The antibody in this study covered a mostly helical surface near the N-terminus of its target, a DUF4440 domain-containing protein from Micrococcales. Alanines, leucines and an isoleucine made much of that surface oily, with charged side chains scattered around it and a strand and loops along its edge. Nothing was tested at the bench: the structures and all effects on binding were computed.

Target: MTDATAAAIAGELALLDPALRADRDTASRLIDPEFVEVGQGGRLWDHAAILHEFGSASSMPHVMVSEMDARRLADHLVLVTYVSTIENRSVRRSSIWRDSDVGWRVMFHQGTRID

Starting antibody Fv: VH: QVQLPESGPRLVKPSETLSLTCSVSGESIDSFAYYWTWIRQHPGKGLEWIGNIYFYGRKNYSPSLKTRLTISIDTSKNQFYLRLNSATAADTAVYYCARAILAVSTDGKFGLTMDVWGQGTTVTVSS VL: DIVMTQSPLSLPVTPGEPASISCRSSQSLLYSNYYSSRDWYLQKPGQSPQLLIYLISERFSGVPDRFSGSGSGTYFTLKISRVEAEDVGVYYCMQSLQYYFTFGQGTKVEIK

Predicted complex (target, then binder):
């Protein structure tokens, strides 16, 4: 079993749950203070913005995940890639997870729409 | 060393609620990689999955028990619980708690597997 | 509902000889399910179940290398290359599909 890869996958899947996203204390345990996201439309989000957005989105369709893969880039870095599908809209996603003294946290996320 | 002792009444009267506690020791119950699981084994029979719970409260139940089943968690006590309403003699079994962990293989397969099991507790439902 | 069917249900063995247990899932998994595991557990007499093999072929920590797993599609197999007396008990296959778990009926392995 690969502890770093499992932690990153578990964290990514946890953040796909709308109820967990809405729980700011729980969600902030998974989001790095230096977090940056490039949204599927090109918008930039930082740590504060993404936590605020999670708290305001209380109703969301189920997210289907496919093609999930994770690989260790370095002792403290894991790359996670996957496809998310909501209804008929798919997005190819990548995340970089960083180990810290308080656990694994996502520091970068980017989505790219699939036609 | 992680241990998962089960506890609760060993004798339950029909129509009453079967209630069990799993006390997690050796680690914190609030991990993002774990699902806390109940399994039972009827006398002379095989294993039957009952349900599981994620530390912030999300639950998954066996369809056959769903209408009578409640699983709950208290992270401050490092415990999770089983309640099965309207007990009958058919609920007589050994009850196990288990930790389900997200496992990942070197070739990229992943899924939930139960790597730590409690010792089991026998519950008898009879008048 | 997924049904897991084990074969055989009873397996008398002679120590030193190989043994094989198979399990068949009633449902073919499509790649669209984002995670699942196919496991083997051993319940020795008077004990709790213990994990032997997960993710089809991964040996759990401390499990001897005489135990191996394989499979594809709906079918997966546990093999014991040389059975030892300590290997007696009931073997269960299990499949997890996301958060839902299903066990096979069990295979009782005992010394002839």
């Amino acid at each position: 079993m690969t502890d770093a890869t499992a932690a990153a996958i578990a964290g990514e899947l946890a953040l796909l749950d709308p109820a967990l996203r809405a729980d700011r204390d729980t969600a902030s345990r998974l989001i790095d203070p230096e977090f940056v996201e490039v949204g599927q439309g090109g918008r930039l989000w930082d740590h504060a913005a993404i936590l605020h957005e999670f708290g305001s989105a209380s109703s969301m369709p189920h997210v289907m995940v496919s093609e999930m893969d994770a690989r260790r880039l370095a002792d403290h870095l894991v790359l996670v890639t996957y496809v998310s599908t909501i209804e008929n809209r798919s997005v190819r996603r990548s995340s970089i997870w960083r180990d810290s003294d308080v656990g694994w946290r996502v520091m970068f996320h980017q989505g790219t729409r699939i036609d | 060393q992680v241990q998962l002792p089960e506890s609760g009444p060993r004798l339950v009267k029909p129509s009453e609620t079967l209630s069990l506690t799993c006390s997690v020791s050796g680690e914190s119950i609030d991990s993002f990689a774990y699902y806390w699981t109940w399994i039972r084994q009827h006398p002379g029979k095989g294993l039957e999955w009952i349900g599981n719970i994620y530390f912030y409260g999300r639950k998954n139940y066996s369809p056959s028990l769903k209408t009578r089943l409640t699983i709950s968690i208290d992270t401050s006590k490092n415990q999770f619980y089983l309640r099965l309403n309207s007990a009958t003699a058919a609920d007589t079994a050994v009850y196990y708690c288990a930790r389900a962990i997200l496992a990942v293989s070197t070739d990229g397969k992943f899924g939930l597997t139960m790597d730590v099991w409690g010792q089991g507790t026998t519950v008898t439902v009879s008048s | 509902d997924i049904v897991m069917t084990q074969s055989p249900l009873s397996l008398p063995v002679t120590p030193g000889e190989p043994a094989s247990i198979s399990c068949r899932s009633s449902q073919s998994l499509l790649y669209s399910n984002y995670y699942s595991s196919r496991d083997w557990y051993l319940q020795k007499p008077g004990q709790s179940p213990q994990l032997l093999i997960y993710l089809i072929s991964e040996r759990f920590s401390g499990v001897p290398d005489r135990f191996s797993g394989s499979g594809s599609g709906t079918y997966f197999t546990l093999k014991i290359s040389r059975v030892e007396a300590e290997d007696v008990g009931v073997y269960y296959c299990m499949q997890s599909l996301q958060y839902y778990f299903t066990f096979g009926q069990g295979t009782k392995v005992e010394i002839k």

Residues are numbered sequentially along each chain, not by an antibody scheme, and the antibody's are labelled heavy or light. Each mutant was built from the best design so far, called the reference, and compared with it.

## Heavy A33V

The heavy A33V form of the antibody was predicted to grip the target more tightly. In CDR-H1, the alanine had only grazed target A10, whereas valine rested against target A7 on the same helix. Heavy Y54 also gained contact with target A14, while heavy D30 lost a backbone hydrogen bond to target R29.

Alanines leave a helix face fairly flat, so a slightly larger hydrophobic side chain probably helped fill the space above it. This mutant became the reference.

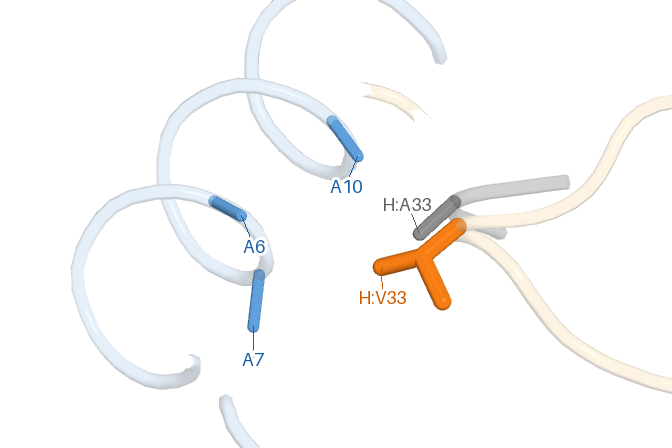
Heavy A33V beside target A6, A7 and A10, with the old side chain in gray, the new one in orange and the target's residues in blue. These views use one predicted model apiece and draw its polar contacts as dashes; the text follows the consensus of the predictions, so the two can differ.

## Light Y35K

With light Y35K, modelled binding moved neither up nor down. The CDR-L1 tyrosine had lain against target L13 and V65, but lysine merely brushed L13, and heavy Y54 lost its contact with target A14. Trading a ring for a flexible, charged chain at no apparent cost suggested that these contacts contributed little. The reference stayed as it was.

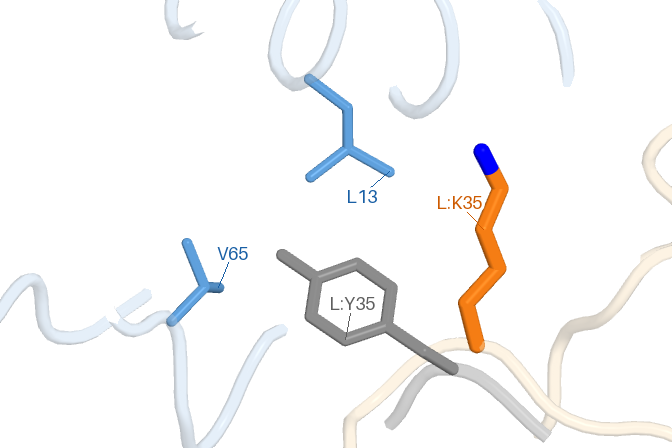
Light Y35K with target L13 and V65.

## Heavy F32S and light Y35M

Together, heavy F32S and light Y35M sharply reduced predicted binding. Heavy F32, in CDR-H1, had nestled among target L20, T26, R29 and L30, while light Y35 met target L13 and V65. The mutant could not be placed reliably on the target, so its contacts were unknown.

Serine is too small and polar to replace a phenyl ring among leucines, and light position 35 had already tolerated lysine. That made heavy F32S the likelier cause, though it was never tried alone. Both changes were dropped.

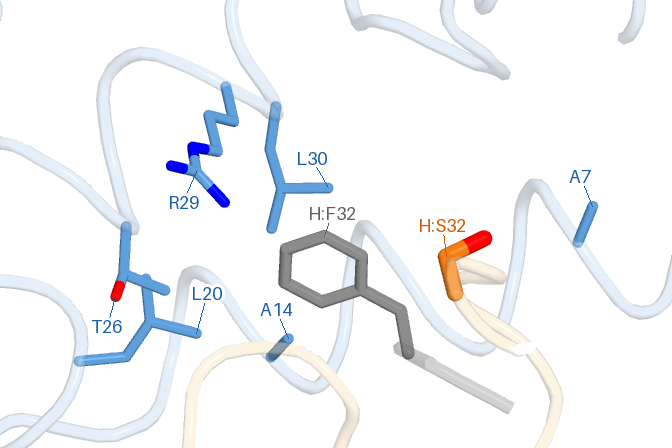
Heavy F32S with target L20, T26, R29, L30 and nearby residues.

## Light Y31I and light Y34F

Light Y31I with light Y34F left computed binding essentially unchanged. Both lay in CDR-L1, where light Y31 had no lasting contact with the target and light Y34 only skimmed target V65. Neither replacement formed a stable contact, so the more hydrophobic side chains apparently had little to bury themselves against. Neither was kept.

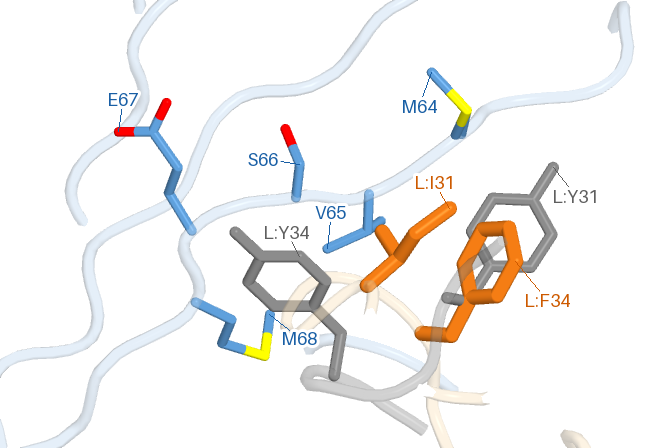
Light Y31I and Y34F near the target stretch from M64 to M68.

## Heavy F32W

Heavy F32W made predicted binding much weaker. Tryptophan retained the phenylalanine's contacts with target L20, T26, R29 and L30, and even reached target A14. But heavy Y54 lost hold of target A14, and heavy F55 of target T26.

The larger ring system may have crowded its neighbours off the surface, a reminder that one residue can touch more of the target while the interface as a whole suffers. Phenylalanine stayed.

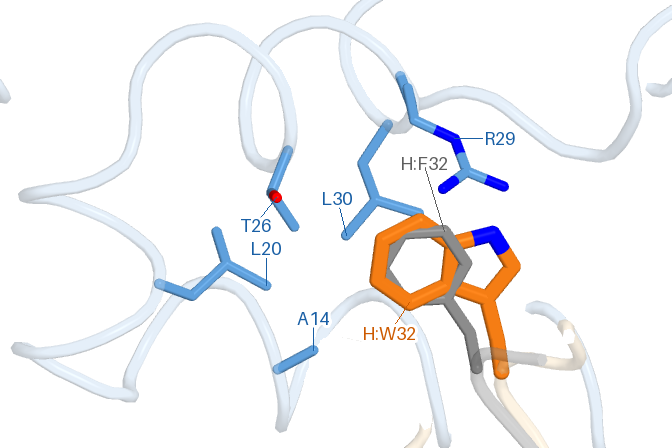
Heavy F32W among target A14, L20, T26, R29 and L30.

## Heavy G108S

The heavy G108S mutant was expected to hold the target about as tightly as the reference. Glycine at this CDR-H3 position had lightly touched target M68, and serine formed a hydrogen bond to target D69. Such a bond can be an even trade, since both partners give up bonds to water to make it. The change was not adopted.

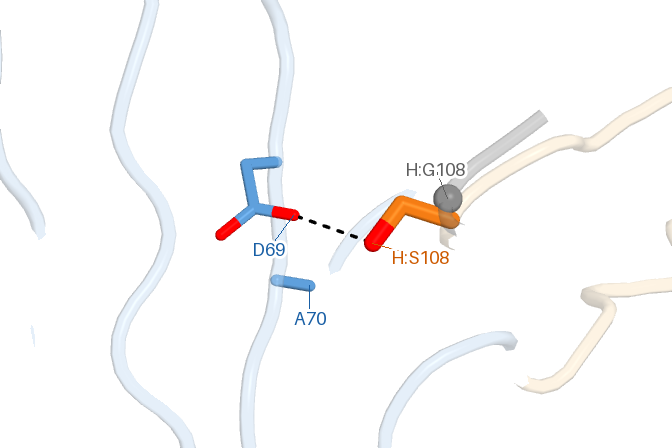
Heavy G108S near target D69 and A70.

## Heavy Y56G

After heavy Y56G, modelled binding fell steeply. The CDR-H2 tyrosine had hydrogen-bonded to target D17 and leaned on target L20 and T26. With glycine, no dependable bound arrangement emerged.

Glycine removes the whole side chain and loosens the backbone, so this mutant could not show whether the hydrogen bond, the hydrophobic cover or the loop's shape mattered most. It was discarded.

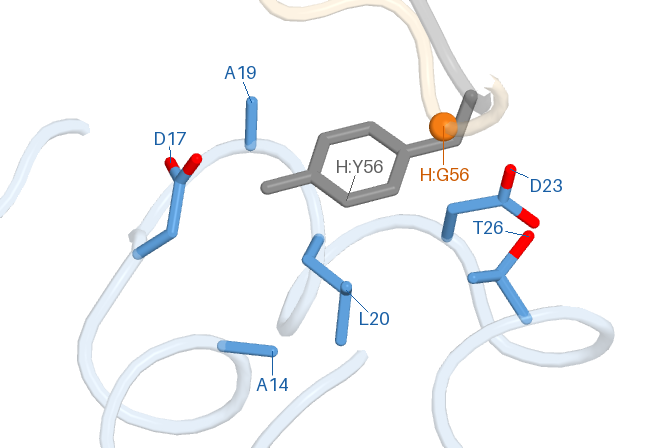
Heavy Y56G with target D17, A19, L20, T26 and their neighbours.

## Heavy V104T and light Y35N

In combination, heavy V104T and light Y35N boosted predicted binding. The CDR-H3 valine had sat against target A6 and I9. Threonine kept the A6 contact and added hydrogen bonds to target D3 and T5. In the light chain, asparagine gave up the tyrosine's contact with target V65 and only just reached target L13.

Threonine has nearly the shape of valine, with a hydroxyl in place of one methyl, which suits a spot where polar groups border an oily helix. That was a plausible source of the gain, but neither change was isolated. Both entered the new reference.

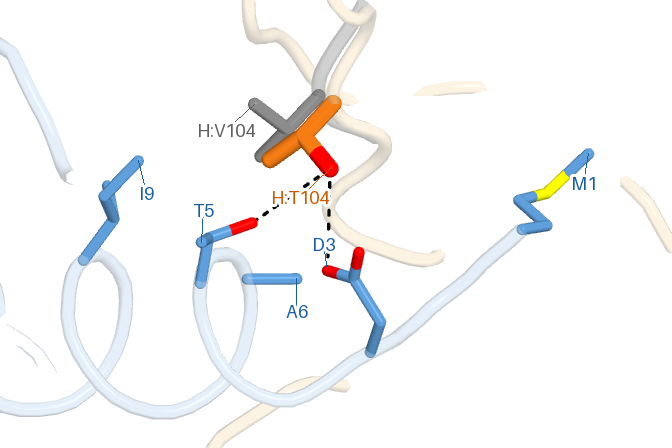
Heavy V104T with target M1, D3, T5, A6 and I9.

## Heavy L102N and light N33G

Heavy L102N paired with light N33G greatly weakened computed binding. The CDR-H3 leucine had covered target A6, I9 and A10, whereas asparagine made only glancing contact with A6, I9 and L13. In CDR-L1, light N33 had rested on target E67, and glycine just skirted target M64, V65 and S66.

Other contacts shifted too. Heavy T104 lost its hydrogen bond to target T5 and slid from A6 to I9, while heavy F110 let go of target I9. Heavy V33 and I101 picked up target A7 and A6, respectively. A polar amide facing a hydrophobic helix could explain the disruption, although the glycine may have contributed. The pair was rejected.

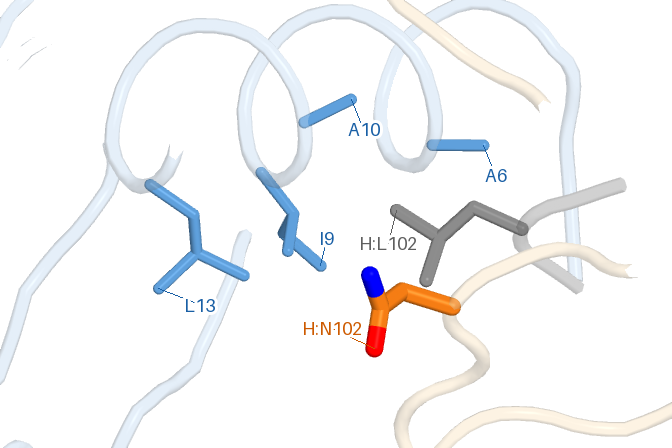
Heavy L102N against target A6, I9, A10 and L13.

## Heavy F32Y

Heavy F32Y made binding weaker in the prediction. Of the phenylalanine's partners, target L20, T26, R29 and L30, tyrosine kept only L30, settling instead against target A7, A10 and G11. The added hydroxyl presumably did not fit the original niche. Together with the tryptophan result, this pointed to a site closely matched to phenylalanine, which was retained.

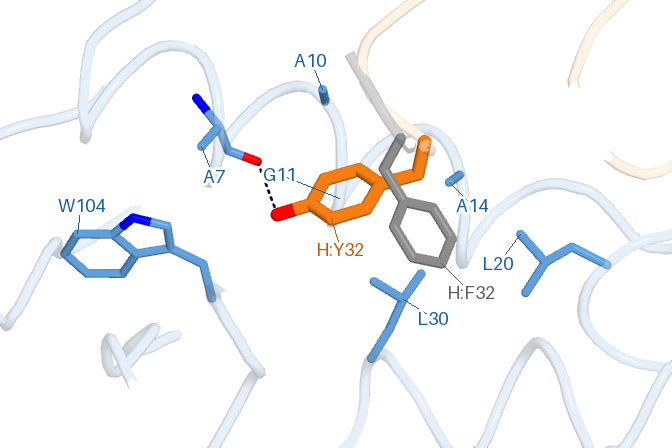
Heavy F32Y with target A7, A10, G11, L20, L30 and surrounding residues.

## Heavy D30N and heavy R58H

Carrying heavy D30N and heavy R58H, the antibody was predicted to grip less tightly. In CDR-H1, the salt bridge from heavy D30 to target R29 became a hydrogen bond. In CDR-H2, the salt bridge from heavy R58 to target D17 dwindled to a faint touch.

Asparagine is neutral, and histidine is shorter than arginine and usually uncharged, so lost charge pairing was a likely cause. Each change's share was unclear, and neither went forward.

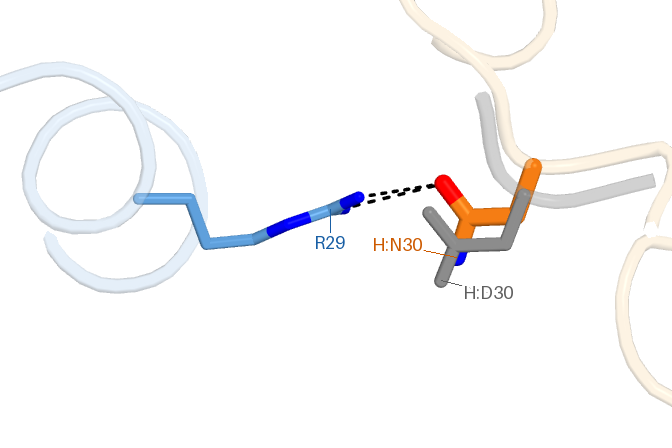
Heavy D30N beside target R29.

## Heavy G108S in the updated reference

Tried again, now alongside heavy T104 and light N35, heavy G108S produced no real shift in modelled binding. Glycine had no consistent target contact in this background, and serine once more hydrogen-bonded to target D69. The repeat supported the idea that this bond was worth little, and glycine remained.

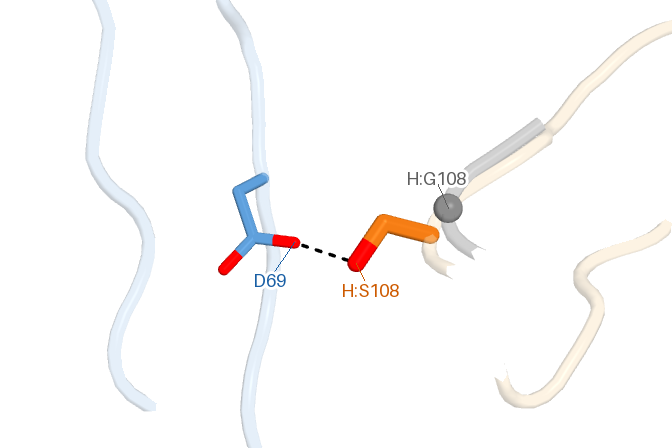
Heavy G108S beside target D69.

## Heavy R58Y

On its own, heavy R58Y reduced predicted binding. Arginine's salt bridge to target D17 gave way to marginal contact from tyrosine. As with histidine earlier, a ring seemed a poor substitute for a long, positively charged side chain facing an aspartate. The reference kept its arginine.

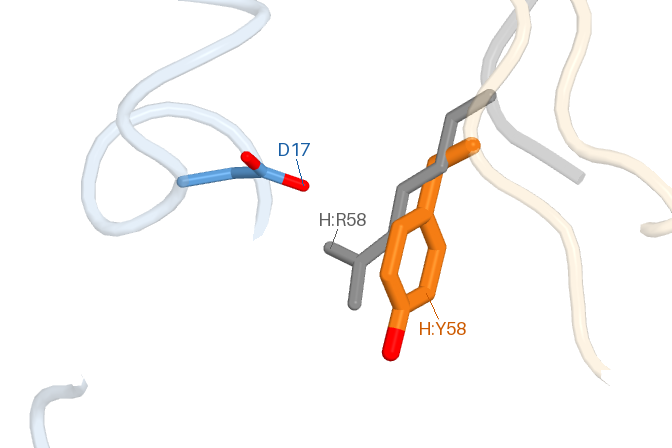
Heavy R58Y beside target D17.

## Heavy Y56I and heavy F110Y

Heavy Y56I with heavy F110Y strengthened computed binding. At heavy position 56, isoleucine stayed against target A19 and L20 but gave up the tyrosine's contact with target T26 and its hydrogen bond to target D17. In CDR-H3, heavy Y110 met target I9 and M68 just as phenylalanine had.

The contacts did not explain the gain, and neither change was tested singly. Still, set beside the glycine result, this suggested that heavy position 56 needed hydrophobic bulk more than a hydrogen bond. Both changes were kept.

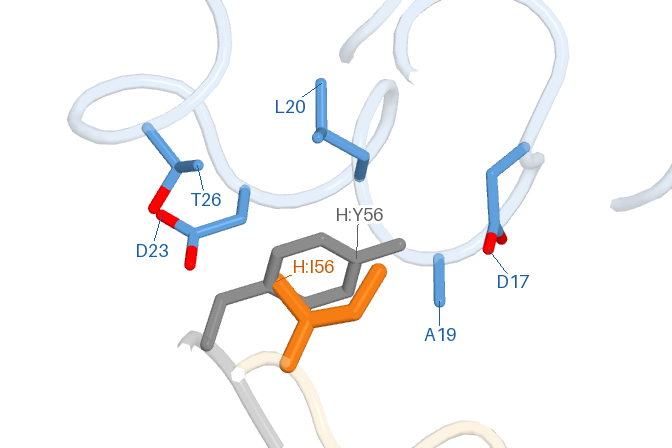
Heavy Y56I with target D17, A19, L20, D23 and T26.

## What the target favored

That last mutant was the best design overall, combining heavy A33V, Y56I, V104T and F110Y with light Y35N. It had a confidently modelled interface and was predicted to bind far better than the starting antibody.

Final design: VH: QVQLPESGPRLVKPSETLSLTCSVSGESIDSFVYYWTWIRQHPGKGLEWIGNIYFIGRKNYSPSLKTRLTISIDTSKNQFYLRLNSATAADTAVYYCARAILATSTDGKYGLTMDVWGQGTTVTVSS VL: DIVMTQSPLSLPVTPGEPASISCRSSQSLLYSNYNSSRDWYLQKPGQSPQLLIYLISERFSGVPDRFSGSGSGTYFTLKISRVEAEDVGVYYCMQSLQYYFTFGQGTKVEIK

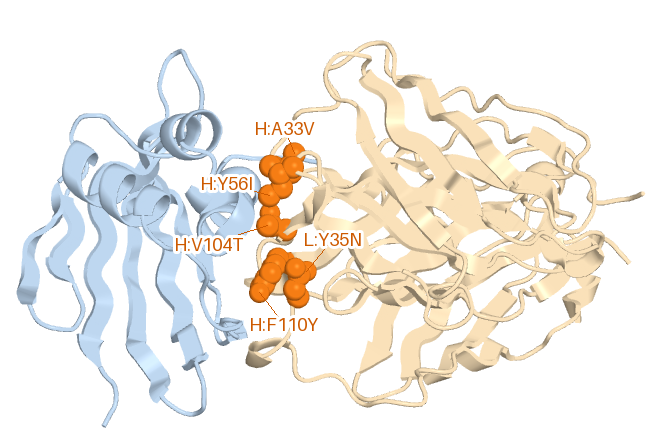
The whole final complex, with the target in pale blue, the antibody in pale orange and side chains that differ from the start as orange spheres.

The predictions favored an interface carried by the heavy chain, with well-sized hydrophobic side chains over the target's helices. They preferred phenylalanine at heavy 32 among target L20, T26, R29 and L30, and valine over alanine at heavy 33. The best design also had leucine at heavy 102 over target A6, I9 and A10, isoleucine at heavy 56 against target A19 and L20, and an aromatic ring at heavy 110 by target I9 and M68. Heavy I101, light Y54 and light F60 surrounded target M1, though none was varied.

Around that core, the predictions favored matched polar partners: arginine at heavy 58 for target D17 and, on evidence from paired changes, aspartate at heavy 30 for target R29 and threonine at heavy 104 for target D3 and T5. Light 31, 34 and 35 appeared tolerant, and a hydrogen bond from heavy 108 added no clear benefit. The changes to avoid, by these predictions, were enlarging heavy F32, stripping the side chain from heavy 56, breaking the salt bridges and, probably, putting small or polar residues at heavy 32 or 102.